A nanobody against PhoP, substitution by substitution

A lone tryptophan, at the end of a helix, marks one edge of this site on PhoP, the alkaline phosphatase synthesis transcriptional regulatory protein of Bacillota. From there the surface runs across a neighbouring helix to short strands and loops.

The target sequence: MIESVLAALKTGRNIYCDEKNINPLKMHYGDIVILLATRELFRKQKKIDLSFTEFEILHLLMRSPGRVFSKEQIYDIIWNEPYSGDYNVVMRHICNIREKIEDDPRHPVYIQTVRGVGYRFNGNLGSE

The starting nanobody: QVQLQESGGGLVQAGGSLRLSCAVSGITVSRLWMYWYRQAPGKQRELVAIIYNDGFTSYADSAKGRFTISRDNTKNTVYLQMDNLKPEDTAVYYCNAARLGDDYWGQGTQVTVSS

Predicted complex (target, then binder):
């Protein structure tokens, strides 16, 4: 293994990397802060309650801002069990997350839909 | 029934290494979000490391660069390799597993780092 095509090598393989490939337990984009240790979400310093599944979907998208995940990909990662034929459960969870974190869920800023492809966490949010 | 069983703790000199194991029974480990926590005397339990069901990993600042979480699906076991141990790493270490709202805990294993 050469040191760090690290994104490609993180796809579930055991990789013994030097100290530089460690993901933080606190993530901050725009007005959103998540704490992985406690599964707490804050927006503008106000706590927002998410279910386990809602939190894990949001975190999955936040791990790669700007990357589009299809609903099938989100389902396969989060549910990780034999496919039940209802990827629409992903859409329902996205809707619920937006209702909790977006100022206007009809015009979302954080979780964006890429029509015909899937969902992404906005890659153009800066730390503030 | 899902059960988690830690092992590999003990007494070690500062600068030394230990590998903790968390054997999982009752469910395949790749379906679980797996965590290592620790609790030092008189302190609250704190998260040390996570390995997600898809293999992605995250670490607390105190563990960065010294600890490595890993998973062996054939042995249904999660590991915490702890290198360059310091006296402040002395604690009971717990493995914890989560899946879609379910939560499972091991009994803990004592790690003592002497100066």
């Amino acid at each position: 293994m050469i040191e760090s095509v690290l994104a490609a090598l993180k796809t579930g393989r055991n990789i013994y990397c030097d100290e530089k490939n460690i993901n933080p337990l606190k993530m901050h984009y725009g007005d959103i802060v998540i704490l992985l240790a406690t599964r707490e979400l804050f927006r503008k310093q106000k706590k927002i309650d998410l279910s386990f599944t809602e939190f894990e979907i949001l975190h999955l998208l936040m791990r790669s801002p700007g990357r589009v995940f299809s609903k099938e990909q989100i389902y396969d990662i989060i549910w990780n069990e034999p496919y039940s034929g209802d990827y629409n459960v992903v859409m329902r969870h996205i809707c619920n997350i937006r209702e909790k974190i977006e100022d206007d869920p009809r015009h979302p800023v954080y979780i964006q839909t890429v029509r015909g492809v899937g969902y992404r966490f906005n890659g153009n949010l800066g730390s503030e | 029934q899902v059960q988690l069983q830690e092992s590999g703790g003990g007494l070690v000199q500062a600068g030394g290494s230990l590998r903790l194991s968390c054997a999982v029974s009752g469910i395949t480990v790749s379906r679980l979000w797996m965590y290592w926590y620790r609790q030092a005397p008189g302190k609250q339990r704190e998260l040390v490391a996570i390995i997600y069901n898809d293999g992605f990993t995250s670490y607390a600042d105190s563990a960065k660069g010294r600890f490595t979480i890993s998973r062996d699906n054939t042995k249904n076991t999660v590991y915490l390799q702890m290198d360059n141990l310091k006296p402040e790493d002395t604690a009971v270490y717990y493995c914890n597993a989560a899946r879609l709202g379910d939560d499972y805990w091991g009994q803990g294993t004592q790690v003592t780092v002497s100066s």

All structures and binding effects described here were computed, and none was observed in an experiment. Numbering runs sequentially along each chain, without an antibody scheme, and substitutions always refer to the binder.

At the start, the binder's CDR1 lay against the target's helices, CDR2 reached from Ile77 past Arg63 to the strand carrying Asn23, and CDR3 met Phe52, Trp79 and Glu81. This was the first working design, and each variant was built on and compared with the working design of the moment.

Honestly, W33V/D54H/F56D looked like a large step backward in predicted binding. The binder's Trp33 had lain against the target's Phe52, Glu56 and Ile78 and hydrogen-bonded to Glu56, while its Asp54 and Phe56 met the target's Arg63 through a salt bridge and packing, respectively. The variant could not be placed reliably, and the loss could not be pinned on one substitution.

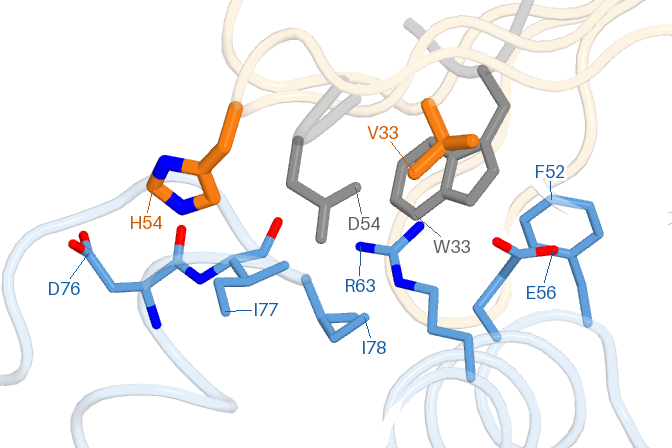
W33V and D54H near the target's Phe52, Glu56 and Arg63, with old side chains gray, new ones orange and target residues blue. Dashes in these pictures mark polar contacts in a single prediction; a bond that most other predictions lack is treated as absent in the text.

Once I50Y/Y52G/N53I was made, the binder was predicted to grip more loosely. In CDR2, Ile50 had touched the target's Leu25 and Leu36, Tyr52 had leaned on its His59, and Asn53 had hydrogen-bonded to its Ile77 backbone. Isoleucine cannot make that side-chain bond, but with no trustworthy pose this remained one possible cause among several.

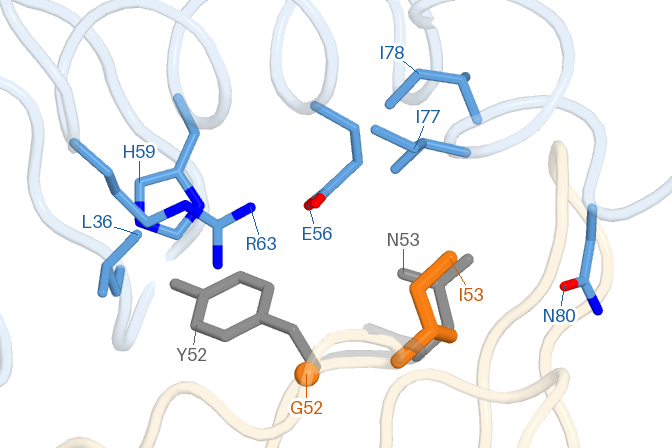
N53I and Y52G beside the target's His59 and Ile77.

Predicted engagement by the S30G/F56L/Y59R variant waned sharply. The binder's Ser30 in CDR1 and Tyr59 in CDR2 had made backbone hydrogen bonds to the target's Asn80 and Asn23, and Phe56 had rested on Asn23 and Arg63. Backbone bonds can survive substitution, so altered flexibility or packing may have mattered, though the model's placement was too uncertain to tell.

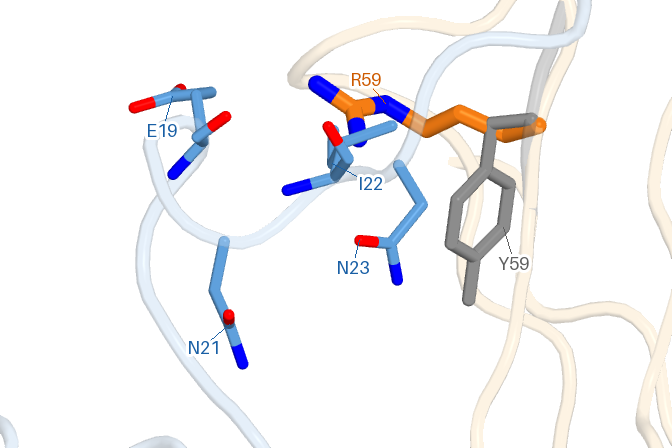
Y59R laid onto the earlier pose, near the target's Ile22 and Asn23.

With R31H/W33T/R99N in place, the target was predicted to be engaged far worse. The binder's Arg31 had only grazed the target's Asn80 and Glu81, but Arg99 had bonded to the Trp79 backbone and paired with Glu81. No dependable pose emerged. Removing two positive charges near a glutamate and shrinking Trp33 were both plausible costs.

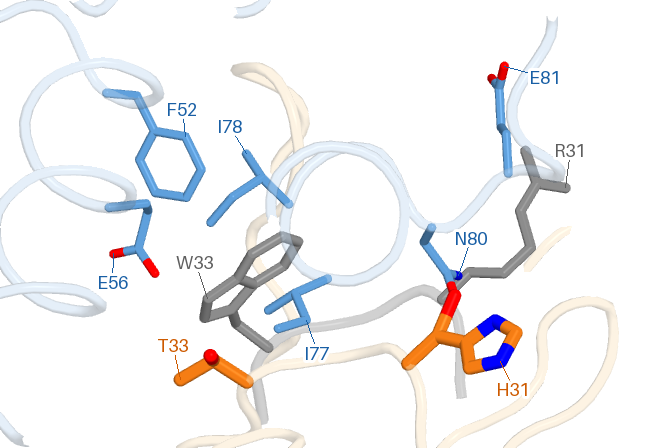
W33T and R31H with the target's Phe52, Glu56, Asn80 and Glu81.

I50G/F56N was worth a look because it severely impaired modelled binding. Glycine left no side chain to cover the target's Leu25 and Leu36, and asparagine offered neither a ring nor a charge to its Arg63. These were only chemical inferences, since the complex was poorly defined.

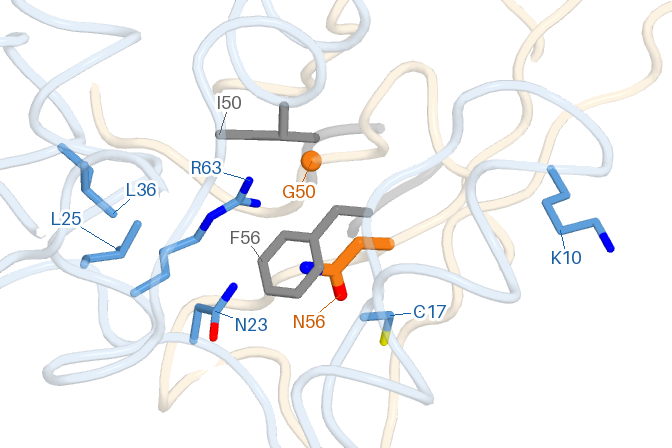
F56N and I50G near the target's Asn23, Leu25, Leu36 and Arg63.

S58M/A98L seemed to diminish predicted affinity. The binder's Ser58 in CDR2 had sat against the target's Asn23, and Ala98 in CDR3 against its Phe52. Both small residues grew, so crowding was a reasonable guess, but there was no convincing pose to check it against.

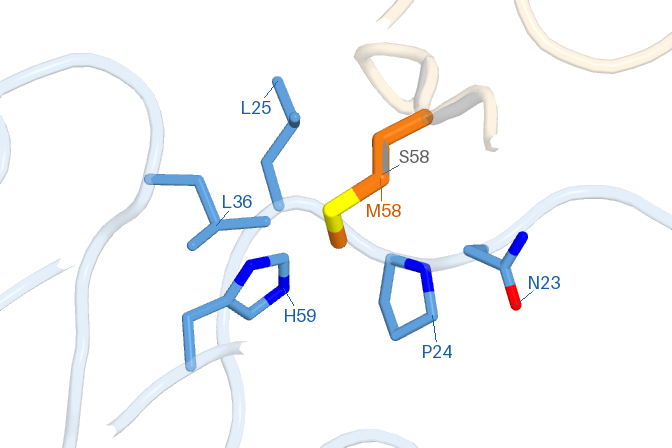
S58M laid onto the earlier pose, near the target's Asn23 and Leu25.

Honestly, T57I/L100R/D103E looked like an improvement in predicted binding, and it became the working design. In CDR3, Arg100 traded leucine's contact with the target's Trp79 for a salt bridge to Glu81. The binder's Ile57 kept the backbone bond to Asn23, and position 103 had no steady contact before or after. Its Tyr52 also gained contact with the target's Glu56, and Phe56 with Leu36 and His59. The new charge pair was an attractive explanation, but was never tested alone.

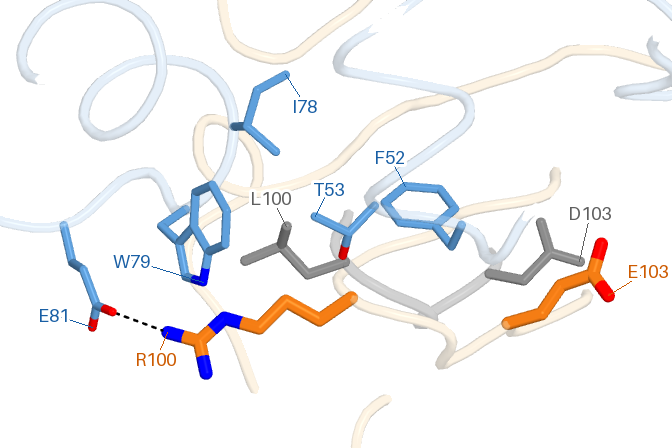
L100R and D103E with the target's Trp79 and Glu81.

Once F56D/A98L was made, the binder was expected to hold on more loosely than the working design. Its Phe56 had by then spanned the target's Asn23, Leu36, His59 and Arg63, and Ala98 still met Phe52. The variant had no reliable placement, so either lost ring contacts or added bulk could have been responsible.

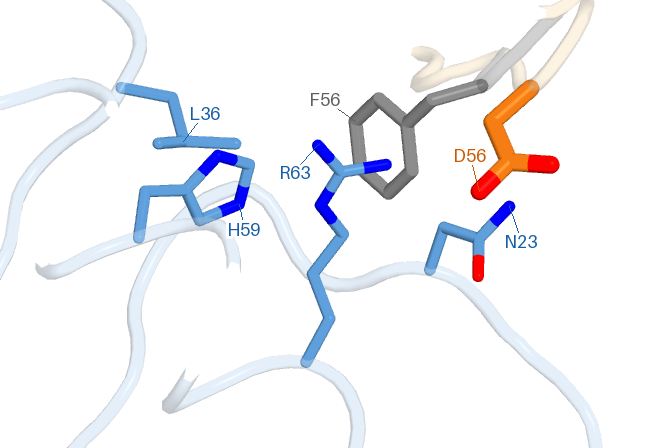
F56D laid onto the earlier pose, among the target's Asn23, Leu36, His59 and Arg63.

Predicted engagement by the F56D variant persisted about unchanged, and the working design stayed. Asp56 exchanged the ring's broad packing for a salt bridge to the target's Arg63 and contact with Asn21. The pose shifted: the binder's Trp33 gained the target's His59 and Leu60 but lost Phe52 and its bond to Glu56, Tyr52 bonded to His59, and Ser30 lost its backbone bond to Asn80. Gains and losses apparently balanced, which implicated A98L in the previous variant's decline.

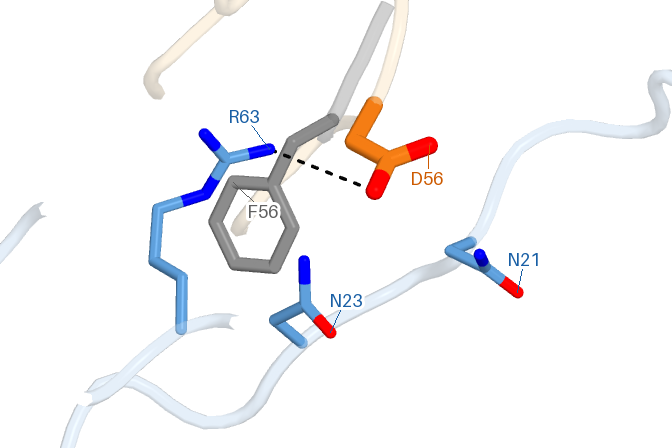
F56D with the target's Asn21, Asn23 and Arg63, the old binder laid onto the new pose.

With Y52I in place, the target was predicted to be engaged better, and the substitution was carried forward. Tyrosine had pressed against the target's Glu56 and His59, whereas isoleucine merely brushed His59 and Arg63. The binder's Trp33 picked up the target's Leu36, Arg39 and Phe55 while leaving Ile78, and Asn53 lost a contact with Asn80. The smaller side chain may have helped by letting the nearby tryptophan settle differently.

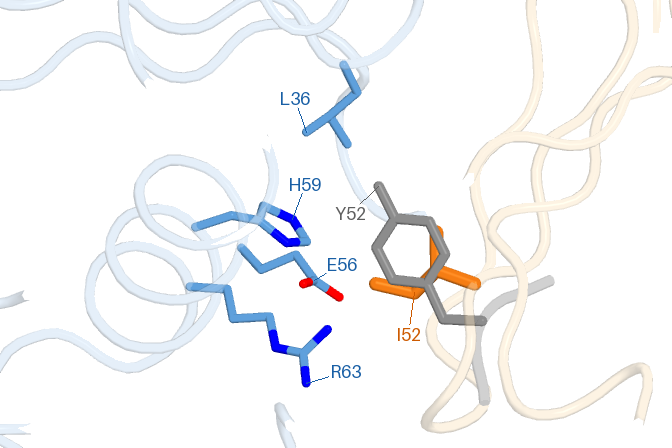
Y52I beside the target's Glu56, His59 and Arg63.

Y35H/G101P deserved a look because it greatly impaired predicted binding. The binder's His35 kept tyrosine's hydrogen bond to the target's Arg39 but lost its contact with Ala37. In CDR3, Gly101 had skimmed the target's Phe52, while proline made no steady contact. The binder's Arg100 gained contact with Phe52, and Arg31 lost a salt bridge to Glu81. These modest changes hardly explained so large a drop, though proline may have strained the loop.

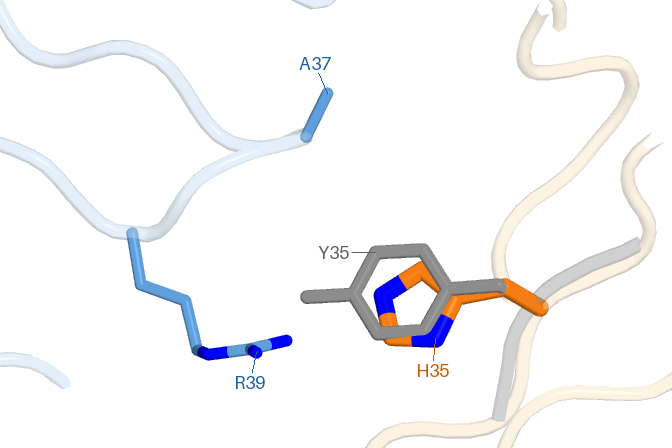
Y35H with the target's Ala37 and Arg39, the old binder laid onto the new pose.

I50Y seemed to diminish predicted affinity drastically. The binder's isoleucine had nestled against the target's Leu25 and Leu36, and with tyrosine no credible pose was found. A bulky ring with a polar tip probably fitted this greasy patch badly. Together with the earlier glycine variant, this suggested a need for a medium-sized hydrophobic residue.

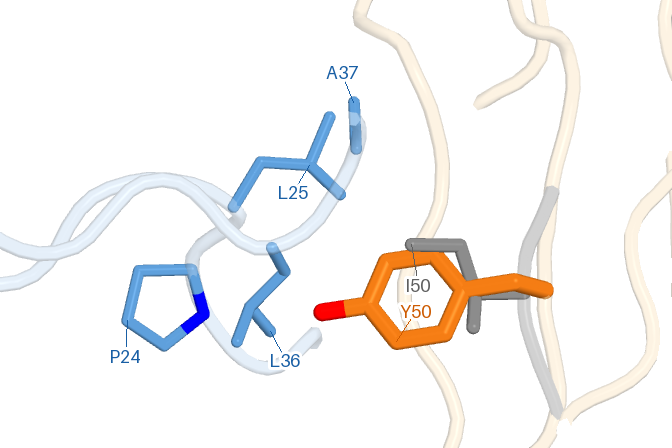
I50Y laid onto the earlier pose, near the target's Leu25 and Leu36.

Honestly, I52V looked like a wash in the predictions, so isoleucine stayed. Valine kept a faint contact with the target's Arg63 and gave up the one with His59. That fitted the idea that this position contributed little directly once the ring was gone.

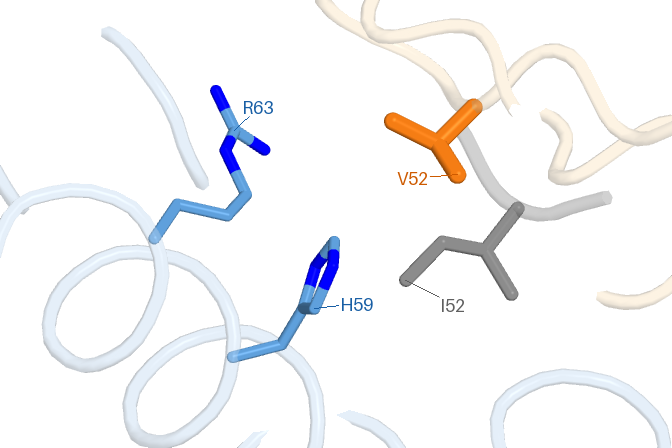
I52V near the target's His59 and Arg63.

Once F56D/S58A was made, the binder was predicted to grip more tightly, and both substitutions joined the working design. Asp56 gave up the ring's contacts with the target's Leu36 and His59, but formed a salt bridge to Arg63 and hydrogen bonds to Asn23 and the Asn21 backbone. Ala58 lost serine's bond to the Asn23 backbone and touched the target only lightly. Between them, the binder's Ile57 now met the target's Ile22 and paired backbone to backbone with Asn21 and Asn23, like an added strand. F56D alone had been neutral, so S58A, the intervening Y52I, or both may have allowed it to pay off.

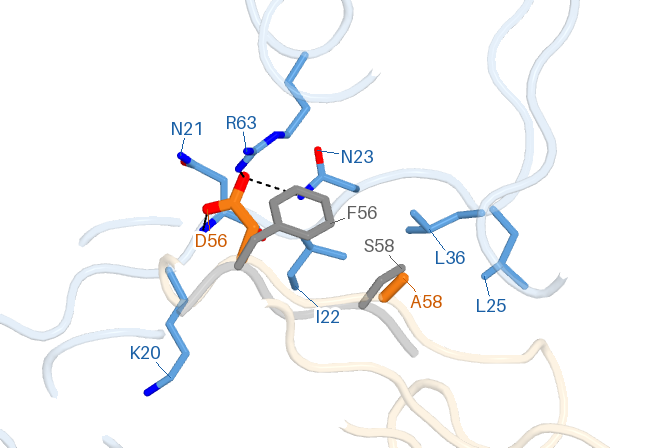
F56D and S58A along the target's Asn21, Ile22 and Asn23, with Arg63.

Predicted engagement by the N53D variant waned steeply, and it was not kept. The binder's Asn53 had hydrogen-bonded to the target's Ile77 backbone, probably donating to the carbonyl. Aspartate cannot donate that bond and would add negative charge near the target's Glu56, although the pose was too uncertain to confirm either effect.

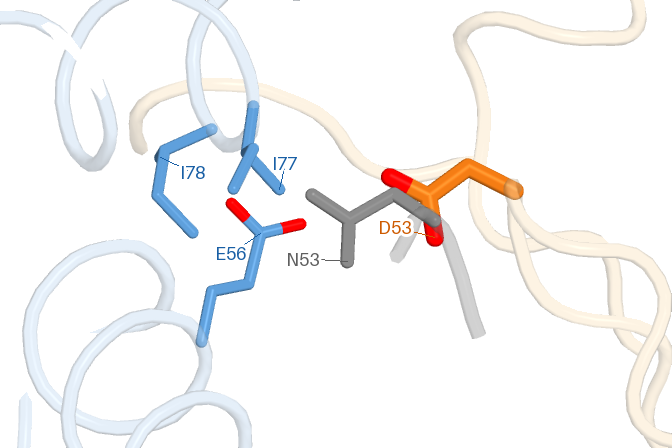
N53D near the target's Glu56, Ile77 and Ile78.

The best design overall carried Y52I/F56D/T57I/S58A/L100R/D103E. Its predicted binding was far better than the start's, with moderate confidence in the modelled interface.

The final sequence: QVQLQESGGGLVQAGGSLRLSCAVSGITVSRLWMYWYRQAPGKQRELVAIIINDGDIAYADSAKGRFTISRDNTKNTVYLQMDNLKPEDTAVYYCNAARRGDEYWGQGTQVTVSS

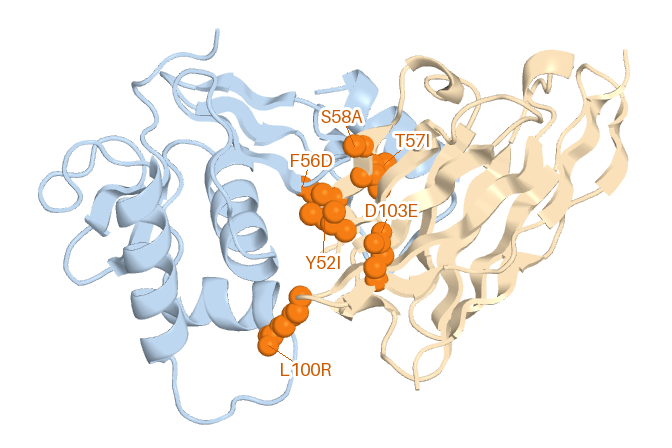
The whole final complex, with the target pale blue, the binder pale orange and side chains that differ from the start as orange spheres.

For this target, the predictions favored a large aromatic at binder position 33 against the helical face, though Trp33 was only ever replaced alongside other residues. They favored a medium aliphatic at 50 against the target's Leu36, a hydrogen-bond donor at 53 for its Ile77 backbone, and isoleucine or valine at 52. The best model met the target's Arg63 with aspartates at 54 and 56, its Glu81 with arginines at 31, 99 and 100, and its Arg39 with Tyr35. It also laid the backbone of Ile57 along the target's strand, with a small residue at 58. The clearest things to avoid were tyrosine at 50 and aspartate at 53, followed by bulk at 98 and the Y35H/G101P combination.